# Side-chain changes in an antibody Fv modelled against a Rieske domain-containing protein

The target was a Rieske domain-containing protein with this sequence: MAFVRACGLSELEEDTPKRVELDGTPVSVVQTEGEVFAIHDICSHANVSLSEGEVEDCQIECWLHGSSFDLRTGKPSGLPATRPVPVYPVKIEGDDVLVSLNQES

The starting design was an antibody Fv: VH: QVQLLESGGGLVQPGRSLRLSCAASGFTLSKYVMHWVRQPPGKGLEWVSGSSKDGDITVYADSVKGRFTISRDSAKNSLHLQMNSLRVEDTALYYCAKLKQYELDDSGYYILESIWGQGTMVTVSS VL: AIRMTQSPSSLSASVGDRVTITCRASQSVNDALNWYQQKPGKAPNLLIYAASSLASGVPSRFSGSGSGTDFTLTISSLQPEDFATYYCQQDYDVPYTFGGGTKVEIK

This is the structural model for those sequences.
């Protein structure tokens, strides 16, 4: 599937999620420990934006109930969430952060 | 030994303001999402407002949005509710609450409980 | 906001009876549905979370079921200490919303 530009790499700040909307899909773009990730922005447990949450140890945490998701796999690390959140392929070309919405799951 | 204690309620006229306080003891408020829930006399529970752990995200029921402001004072381990432009329908017992939280104990079991204060009464009447 | 419709609004029952209280959400809340018990003059206590899970210290005569929009609280054998008002509450979306309550009276 085609990659689309999500944002500039220079727009990202370490451990600060950036919410973008790609073809109507909300995506959280996260730079942490030298890598850039793209994860669907809505928690699988509740209707809450993951971009409003915190990033630590390559996990993103929902602020409302504390569900955490692995940024590499989208898998929850504990309750209350039991279902994964989609993770999208990312590539960097210059200052362009490119994301493909055709996830592998 | 954990406790929430609300204060600041009273009788006020419509259009006036009140500031509610909630002091926590036995635990640190900044570790938890905190809420205000109210109950008009003889009626059911109504969620009013919530605050993220650090206070950066605040959310409100439609009935109070624009009039009420939730805030925290980390130095005093306290939660606050500024209530402006009060109306008769704001008359209620106001609870400060830590709603359910998913925490693991030392044995790997989830600790699930809620903590509520006893409430502080706000009466808005001419 | 997600509207929670709770029924009945009140009921009278005898000790030992099976009591059933229902709660309907105006849209799906998945399993993000809690039940609280409130006794007169007291703050609410959490009974059930995630639709069917018992909170710490809650007697096994309480049970919850349902998902999506339709939920049920059951007390399998009513005890004198169960005289209280019961509320459902969704925490799927903000604003959180409560049902209107069910007052349970012992005959």
């Amino acid at each position: 599937m085609a990659f689309v530009r999500a944002c500039g790499l220079s727009e990202l700040e370490e451990d600060t999620p950036k919410r973008v909307e790609l073809d109507g899909t909300p995506v959280s773009v996260v730079q942490t420990e030298g890598e850039v990730f793209a994860i669907h922005d809505i928690c699988s447990h509740a209707n809450v934006s993951l971009s409003e949450g915190e990033v630590e140890d390559c996990q993103i945490e929902c602020w409302l109930h504390g569900s955490s998701f692995d940024l590499r796999t989208g898998k929850p690390s504990g309750l209350p969430a039991t279902r994964p959140v989609p993770v999208y392929p990312v590539k960097i070309e210059g200052d362009d952060v490119l994301v493909s919405l055709n996830q592998e799951s | 030994q954990v406790q929430l204690l609300e204060s600041g309620g009273g009788l006020v006229q419509p259009g006036r303001s009140l500031r509610l306080s909630c002091a926590a003891s036995g635990f640190t408020l900044s570790k938890y999402v905190m809420h205000w829930v109210r109950q008009p006399p003889g009626k059911g529970l109504e969620w009013v407002s919530g605050s993220s752990k650090d206070g950066d995200i605040t959310v409100y029921a439609d009935s109070v949005k624009g009039r009420f402001t939730i805030s925290r004072d980390s130095a005093k381990n306290s939660l606050h509710l500024q209530m402006n432009s009060l109306r008769v329908e704001d008359t209620a017992l106001y609870y400060c609450a830590k709603l359910k939280q998913y925490e693991l104990d030392d044995s790997g079991y989830y600790i699930l409980e809620s903590i509520w204060g006893q409430g502080t009464m706000v009466t808005v009447s001419s | 906001a997600i509207r929670m419709t709770q029924s009945p609004s009140s009921l009278s029952a005898s000790v030992g009876d099976r009591v059933t209280i229902t709660c309907r959400a105006s849209q799906s809340v998945n399993d993000a549905l809690n039940w609280y018990q409130q006794k007169p003059g007291k703050a609410p206590n959490l009974l059930i979370y995630a639709a069917s899970s018992l909170a710490s210290g809650v007697p096994s005569r309480f049970s919850g079921s349902g998902s999506g929009t339709d939920f049920t609280l059951t007390i399998s054998s009513l005890q004198p200490e169960d005289f209280a008002t019961y509320y459902c509450q969704q925490d799927y979306d903000v604003p959180y919303t409560f049902g209107g309550g069910t007052k349970v009276e012992i005959k």

The site lay mostly in target loops, covering His45 to Val48, Trp63 to His65, Gly78 to Pro80 and Arg83, with Glu52 in a helix and Glu54 and Glu61 in strands. Initially, heavy-chain CDR-H2 faced Trp63 and the glutamates, CDR-H3 met Leu79 and Pro80, and light-chain CDR-L3 lay along His45 to Asn47, Leu64 and His65. Numbering is sequential along each chain.

All structures and binding changes were computed, and none was measured experimentally. Each round was compared with the working design, the best found up to that point.

## The histidine loops and their hydrophobic neighbours

In round 1, light-chain A32N improved predicted binding and entered the working design. This CDR-L1 alanine had only grazed the target's His45. Asparagine rested against the histidine and hydrogen-bonded to its backbone and side chain, while light-chain Tyr92 lost contact with it. The amide probably supplied reach and polarity that a methyl group lacked.

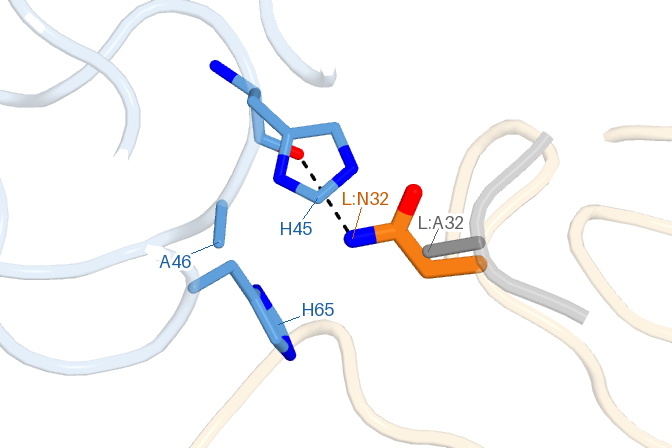
Light-chain A32N beside target His45, Ala46 and His65, with the old side chain gray, the new one orange and target residues blue. The close-ups each come from a single predicted structure, whose polar contacts are dashed; some don't hold up in repeat predictions, and the text doesn't count them.

Round 2 combined heavy-chain I57L and Y110H, and predicted affinity was lower. Leucine kept the isoleucine's contacts with target Glu52 and Trp63. Histidine lost the tyrosine's packing and backbone hydrogen bond at target Leu79, although heavy-chain Tyr109 now touched Gly78. The loss at position 110 seemed the likelier cause, but the swaps were not separated.

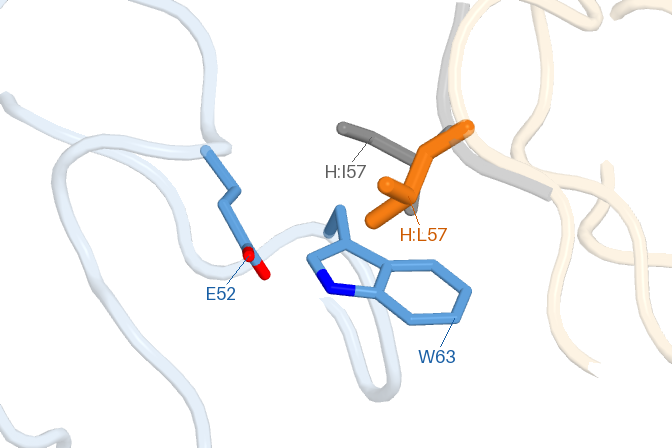
Heavy-chain I57L with target Glu52 and Trp63.

Heavy-chain V33Y, in round 3, was predicted to weaken binding greatly. The CDR-H1 valine had sat against target Trp63 and Leu64, and with tyrosine the complex could not be modelled reliably. The ring may have been too large for the space.

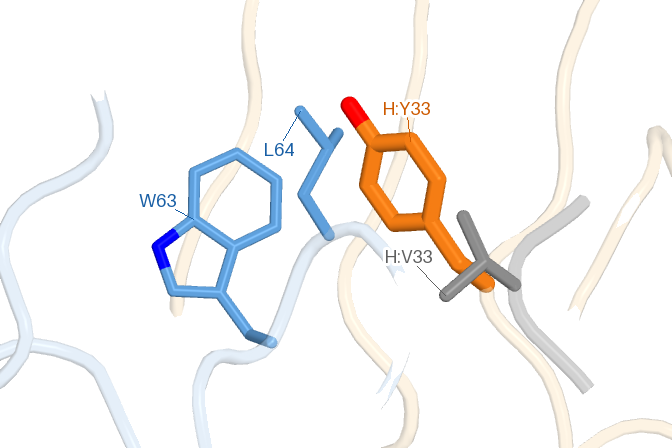
Heavy-chain V33Y beside target Trp63 and Leu64.

Round 4 paired light-chain D93Y and Y96V, leaving predicted binding essentially unchanged, and neither was kept. Tyr93 touched target Asn47 without the aspartate's hydrogen bond, and Val96 gave up the tyrosine's packing on Leu64 and hydrogen bond to His65. Light-chain Val94 reached Trp63, and Tyr92 replaced Asn32 in packing against His45. Gains and losses may have cancelled.

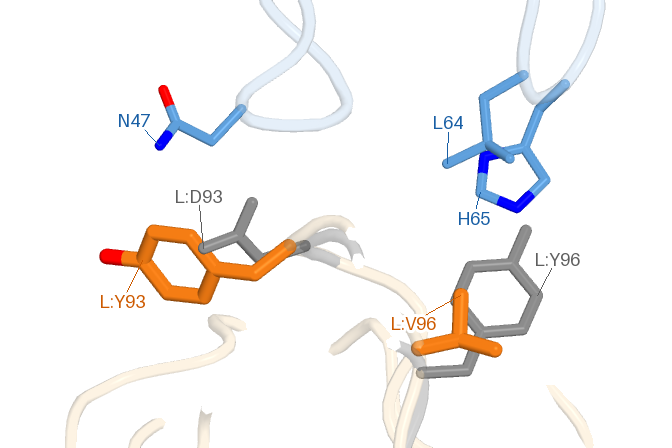
Light-chain D93Y and Y96V with target Asn47, Leu64 and His65.

In round 5, heavy-chain S52D with light-chain D91R sharply reduced predicted binding. The serine had adjoined target Trp63, and the aspartate had packed against and hydrogen-bonded to His65. No dependable pose emerged for the variant. An added acid near the target's glutamates and a long cation beside His65 were both plausible causes.

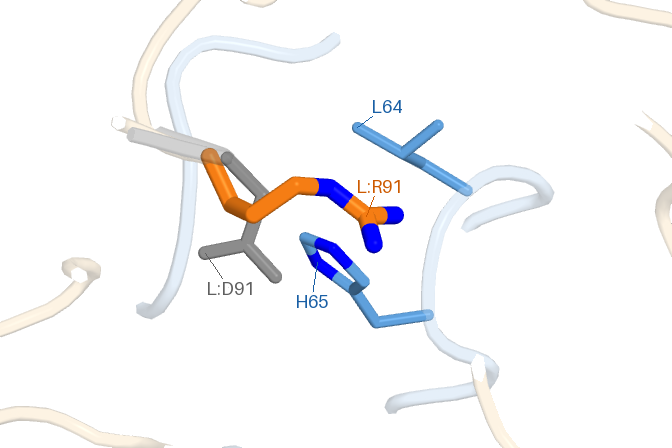
Light-chain D91R, laid onto the earlier design's pose, near target Leu64 and His65.

## CDR-L3 at Asn47 and Leu64

Predicted affinity was higher with light-chain D93E in round 6, and the swap was retained. Glutamate preserved the aspartate's hydrogen bond to target Asn47 but no longer packed against it. The extra methylene may have allowed a better bonding geometry, although the contacts did not establish this.

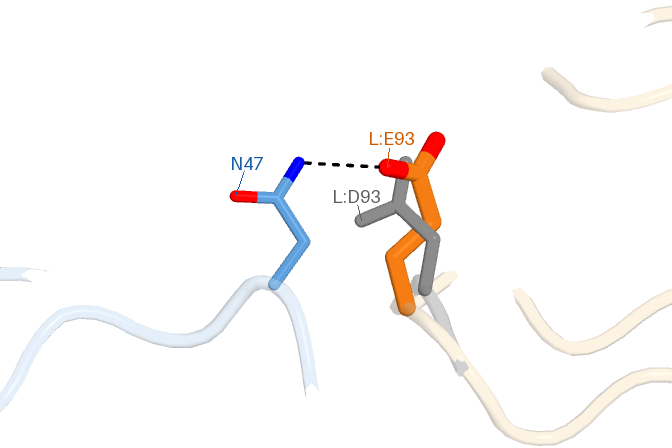
Light-chain D93E beside target Asn47.

Light-chain Y96L, in round 7, was predicted to strengthen binding and joined the working design. Tyrosine had packed on target Leu64 and hydrogen-bonded to His65, whereas leucine only brushed Leu64. Light-chain Val94 also lost contact with Leu64. The contacts did not explain the gain, but as in round 4 the tyrosine appeared dispensable.

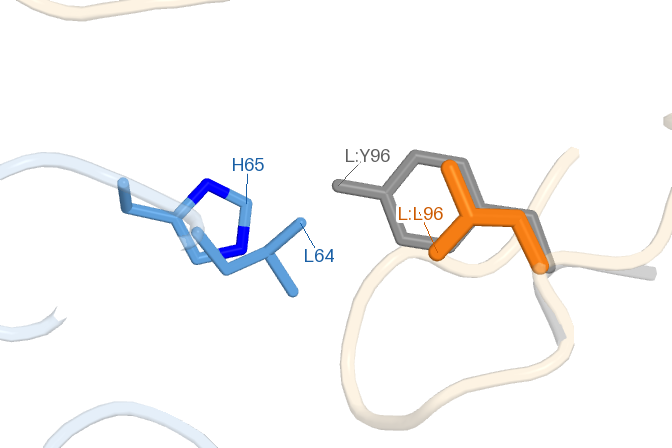
Light-chain Y96L with target Leu64 and His65.

## CDR-H3 and the margins of the site

Round 8 introduced heavy-chain L104K, with no appreciable change in predicted binding, and leucine stayed. Neither side chain made lasting contact with the target, which probably explained why this CDR-H3 position tolerated a new charge.

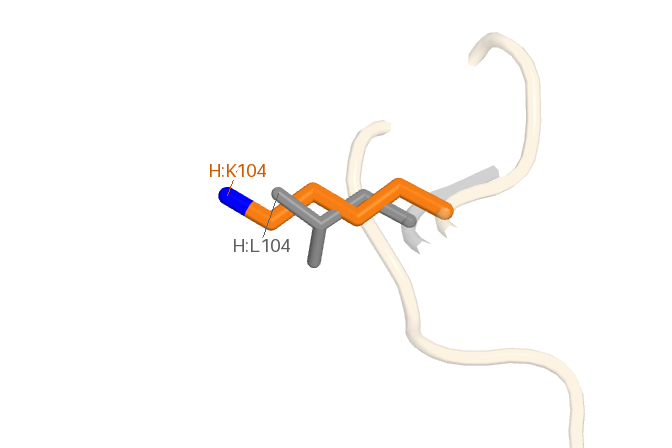
Heavy-chain L104K, with no target residue near enough to be drawn.

Heavy-chain K100E and light-chain N32A together reduced predicted binding in round 9. Residue 100 only skimmed target His65 with either charge. Alanine removed Asn32's hydrogen bonds to His45, and new light-chain contacts, from Asp31 and Tyr92 to His45 and from Asp91 to His65, did not compensate. Undoing round 1 probably contributed, though the charge reversal could also have mattered.

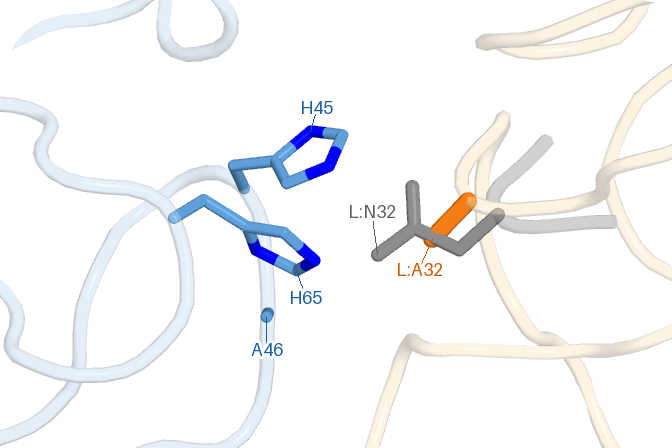
Light-chain N32A beside target His45, Ala46 and His65.

## CDR-H2 at Trp63 and the glutamates

With heavy-chain I57V in round 10, predicted affinity was about the same, and isoleucine remained. Valine still lay against target Glu52 and Trp63, and light-chain Asp91 gained a hydrogen bond to His65. Isoleucine's additional carbon seemed to contribute little.

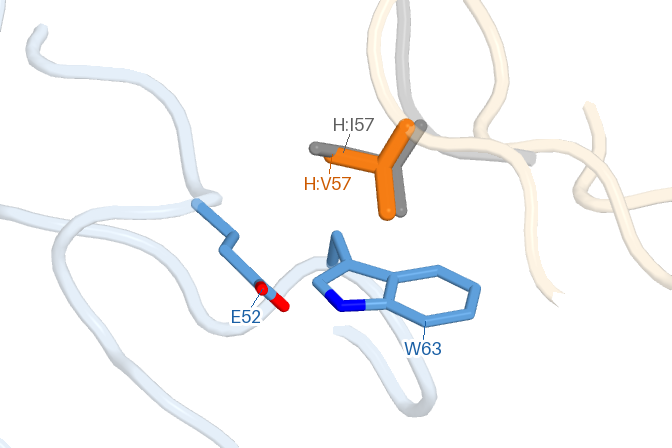
Heavy-chain I57V with target Glu52 and Trp63.

In round 11, heavy-chain D54N and K100L improved predicted binding, and both were carried forward. Asp54 had placed a negative charge near target Glu54, whereas the neutral asparagine hydrogen-bonded to it. Leu100, like the lysine, scarcely reached His65. Heavy-chain Tyr102 gained a backbone-to-backbone hydrogen bond with His65 and light-chain Asp91 a side-chain bond, although heavy-chain Glu103 came close to the similarly charged target Glu61. Relief of repulsion at position 54 was an attractive explanation, but neither swap was tested alone.

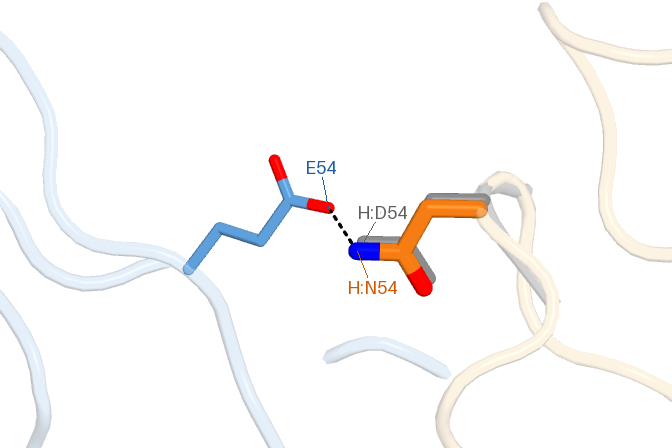
Heavy-chain D54N beside target Glu54.

## CDR-L3 at Ala46, Asn47 and His65

Round 12 combined light-chain D91S and Y92F, which were predicted to weaken binding. Serine kept the backbone hydrogen bond to target His65 but lost the aspartate's side-chain bond and packing. Phenylalanine reproduced the tyrosine's contacts with Ala46 and Asn47. In the heavy chain, Leu100 met target Leu64 and Glu103 left Glu61, but Tyr102's packing and Tyr110's hydrogen bond at Leu79 disappeared.

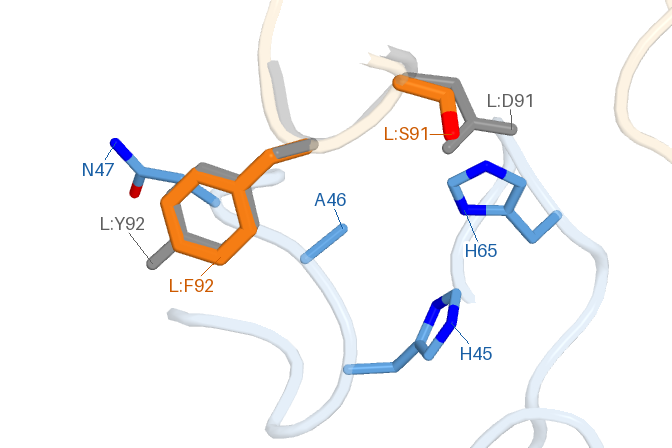
Light-chain D91S and Y92F with target His45, Ala46, Asn47 and His65.

Light-chain Y92F alone, in round 13, left predicted binding effectively unchanged and was not adopted. The ring still covered target Ala46 and Asn47, and the backbone hydrogen bond to Asn47 persisted. The hydroxyl thus appeared unnecessary, which pointed to D91S as the source of the preceding loss.

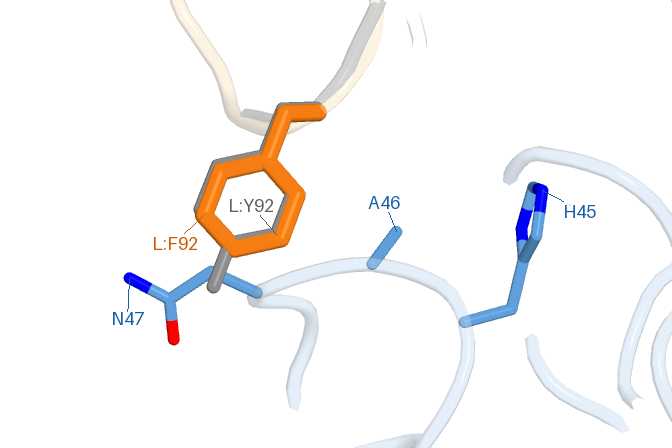
Light-chain Y92F beside target His45, Ala46 and Asn47.

## Heavy-chain contacts with Trp63 and Leu79

Predicted affinity was lower with heavy-chain S52R in round 14. Arginine touched target Trp63, as serine had, and added a hydrogen bond to the backbone of Glu52. Heavy-chain Ile57, however, lost its contact with Trp63. The long side chain may have crowded its neighbour at a cost greater than the new bond repaid.

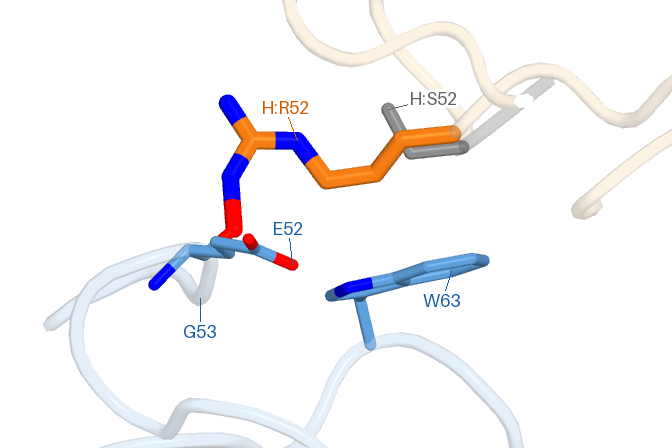
Heavy-chain S52R with target Glu52, Gly53 and Trp63.

Round 15 tested heavy-chain Y110R, and predicted binding was reduced. Tyrosine had lain against target Leu79 and hydrogen-bonded to its backbone, while arginine found no stable partner. Heavy-chain Glu103 moved away from target Glu61, without rescuing the variant. Taken with the histidine in round 2, this suggested that tyrosine's ring and hydroxyl suited Leu79 particularly well.

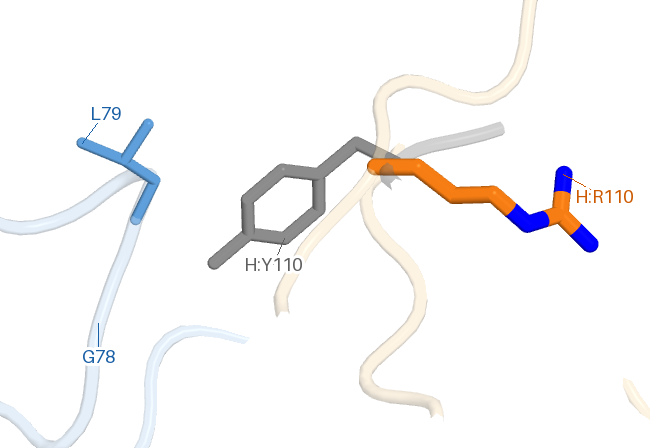
Heavy-chain Y110R near target Gly78 and Leu79.

Heavy-chain Y102F made no clear difference to predicted binding in round 16, so tyrosine stayed. Phenylalanine retained the packing on target Leu79 and Pro80 and the backbone hydrogen bond with His65. These contacts apparently required no hydroxyl.

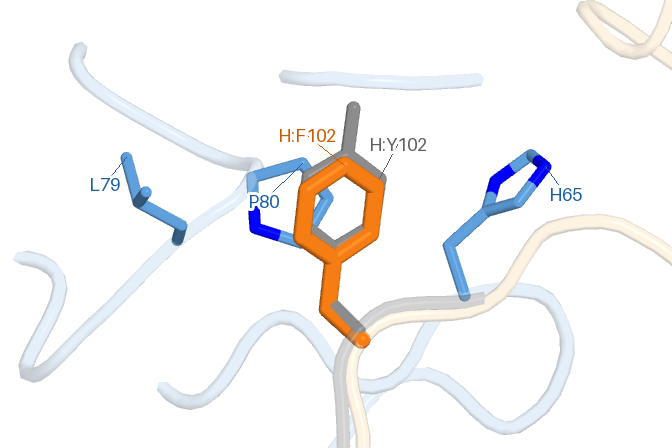
Heavy-chain Y102F with target His65, Leu79 and Pro80.

## Glu61, Trp63 and His65

In round 17, heavy-chain K53R with light-chain V94A was predicted to weaken binding. Arginine extended the lysine's salt bridge with target Glu61 to include Glu54, and heavy-chain Glu103 no longer approached Glu61. Alanine lost the contact that valine now made with Trp63. The missing hydrophobic contact may have outweighed the electrostatic gains, although neither swap was isolated.

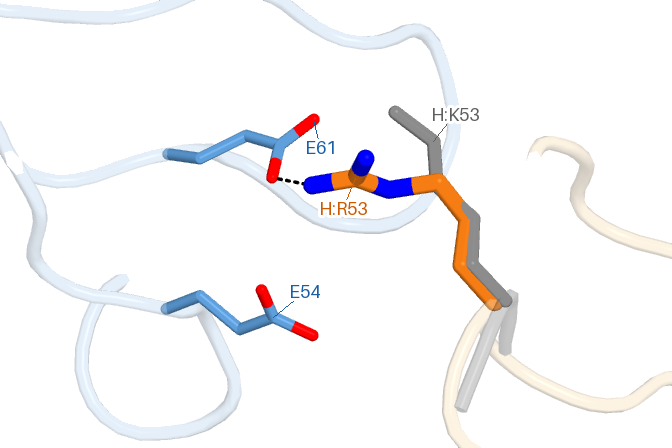
Heavy-chain K53R beside target Glu54 and Glu61.

Light-chain D91T lowered predicted affinity in round 18. Like serine, threonine kept only the backbone hydrogen bond to target His65. In the heavy chain, Leu100 met His65, Tyr110 touched Gly78 and Glu103 left Glu61, but Tyr102's packing and Tyr110's hydrogen bond at Leu79 were again lost. The recurring pattern suggested that Asp91 both engaged His65 and helped to position CDR-H3.

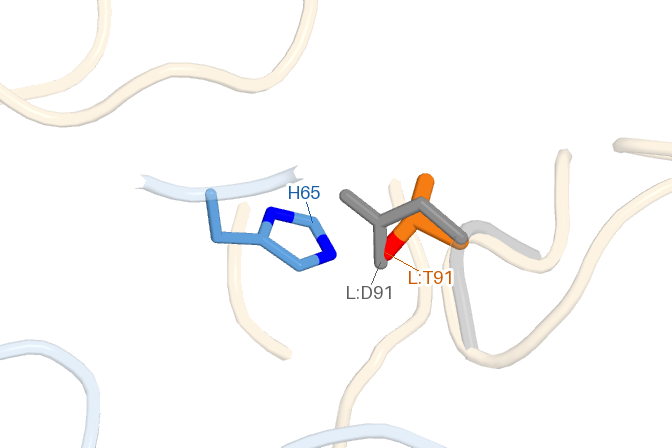
Light-chain D91T beside target His65.

## The interface as a whole

The best design was the one reached in round 11, carrying light-chain A32N, D93E and Y96L and heavy-chain D54N and K100L. Its interface was modelled with confidence, and its predicted affinity was far higher than that of the starting Fv.

Its sequence was: VH: QVQLLESGGGLVQPGRSLRLSCAASGFTLSKYVMHWVRQPPGKGLEWVSGSSKNGDITVYADSVKGRFTISRDSAKNSLHLQMNSLRVEDTALYYCAKLLQYELDDSGYYILESIWGQGTMVTVSS VL: AIRMTQSPSSLSASVGDRVTITCRASQSVNDNLNWYQQKPGKAPNLLIYAASSLASGVPSRFSGSGSGTDFTLTISSLQPEDFATYYCQQDYEVPLTFGGGTKVEIK

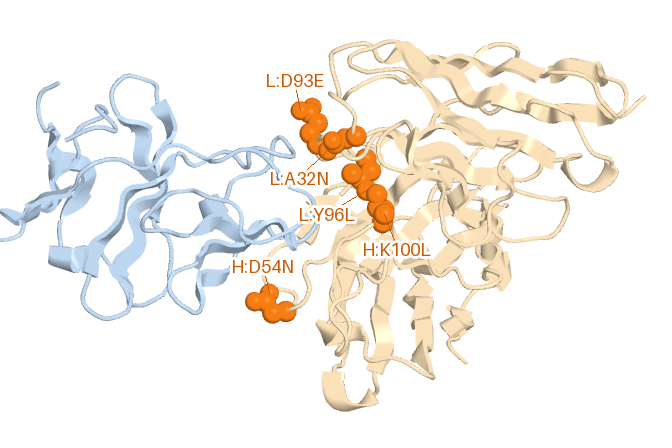
The whole final complex, with the target pale blue, the binder pale orange and side chains that differ from the start as orange spheres.

In the light chain, the predictions favoured polar partners for the target's loops: Asn32 for His45, Asp91 for His65 and Glu93 for Asn47. Position 92 accepted either tyrosine or phenylalanine over Ala46 and Asn47, leucine was preferred to tyrosine at 96, and Val94 was probably worth keeping against Trp63.

In the heavy chain, they favoured compact side chains around target Trp63, namely Val33, Ser52 and isoleucine or valine at 57, alongside the untested Val59. The target's Leu79 and Pro80 were suited by an aromatic ring at 102, and Leu79 by tyrosine at 110. Lys53 and a neutral Asn54 complemented target Glu61 and Glu54, although the support for Asn54 was shared with Leu100.

The predictions argued against bulky replacements at heavy-chain 33 and 52, against giving up heavy-chain Tyr110, and against exchanging light-chain Asp91 for a small hydroxyl residue. An added hydrogen bond or salt bridge did not improve predicted binding in the variants that also lost packing on Trp63.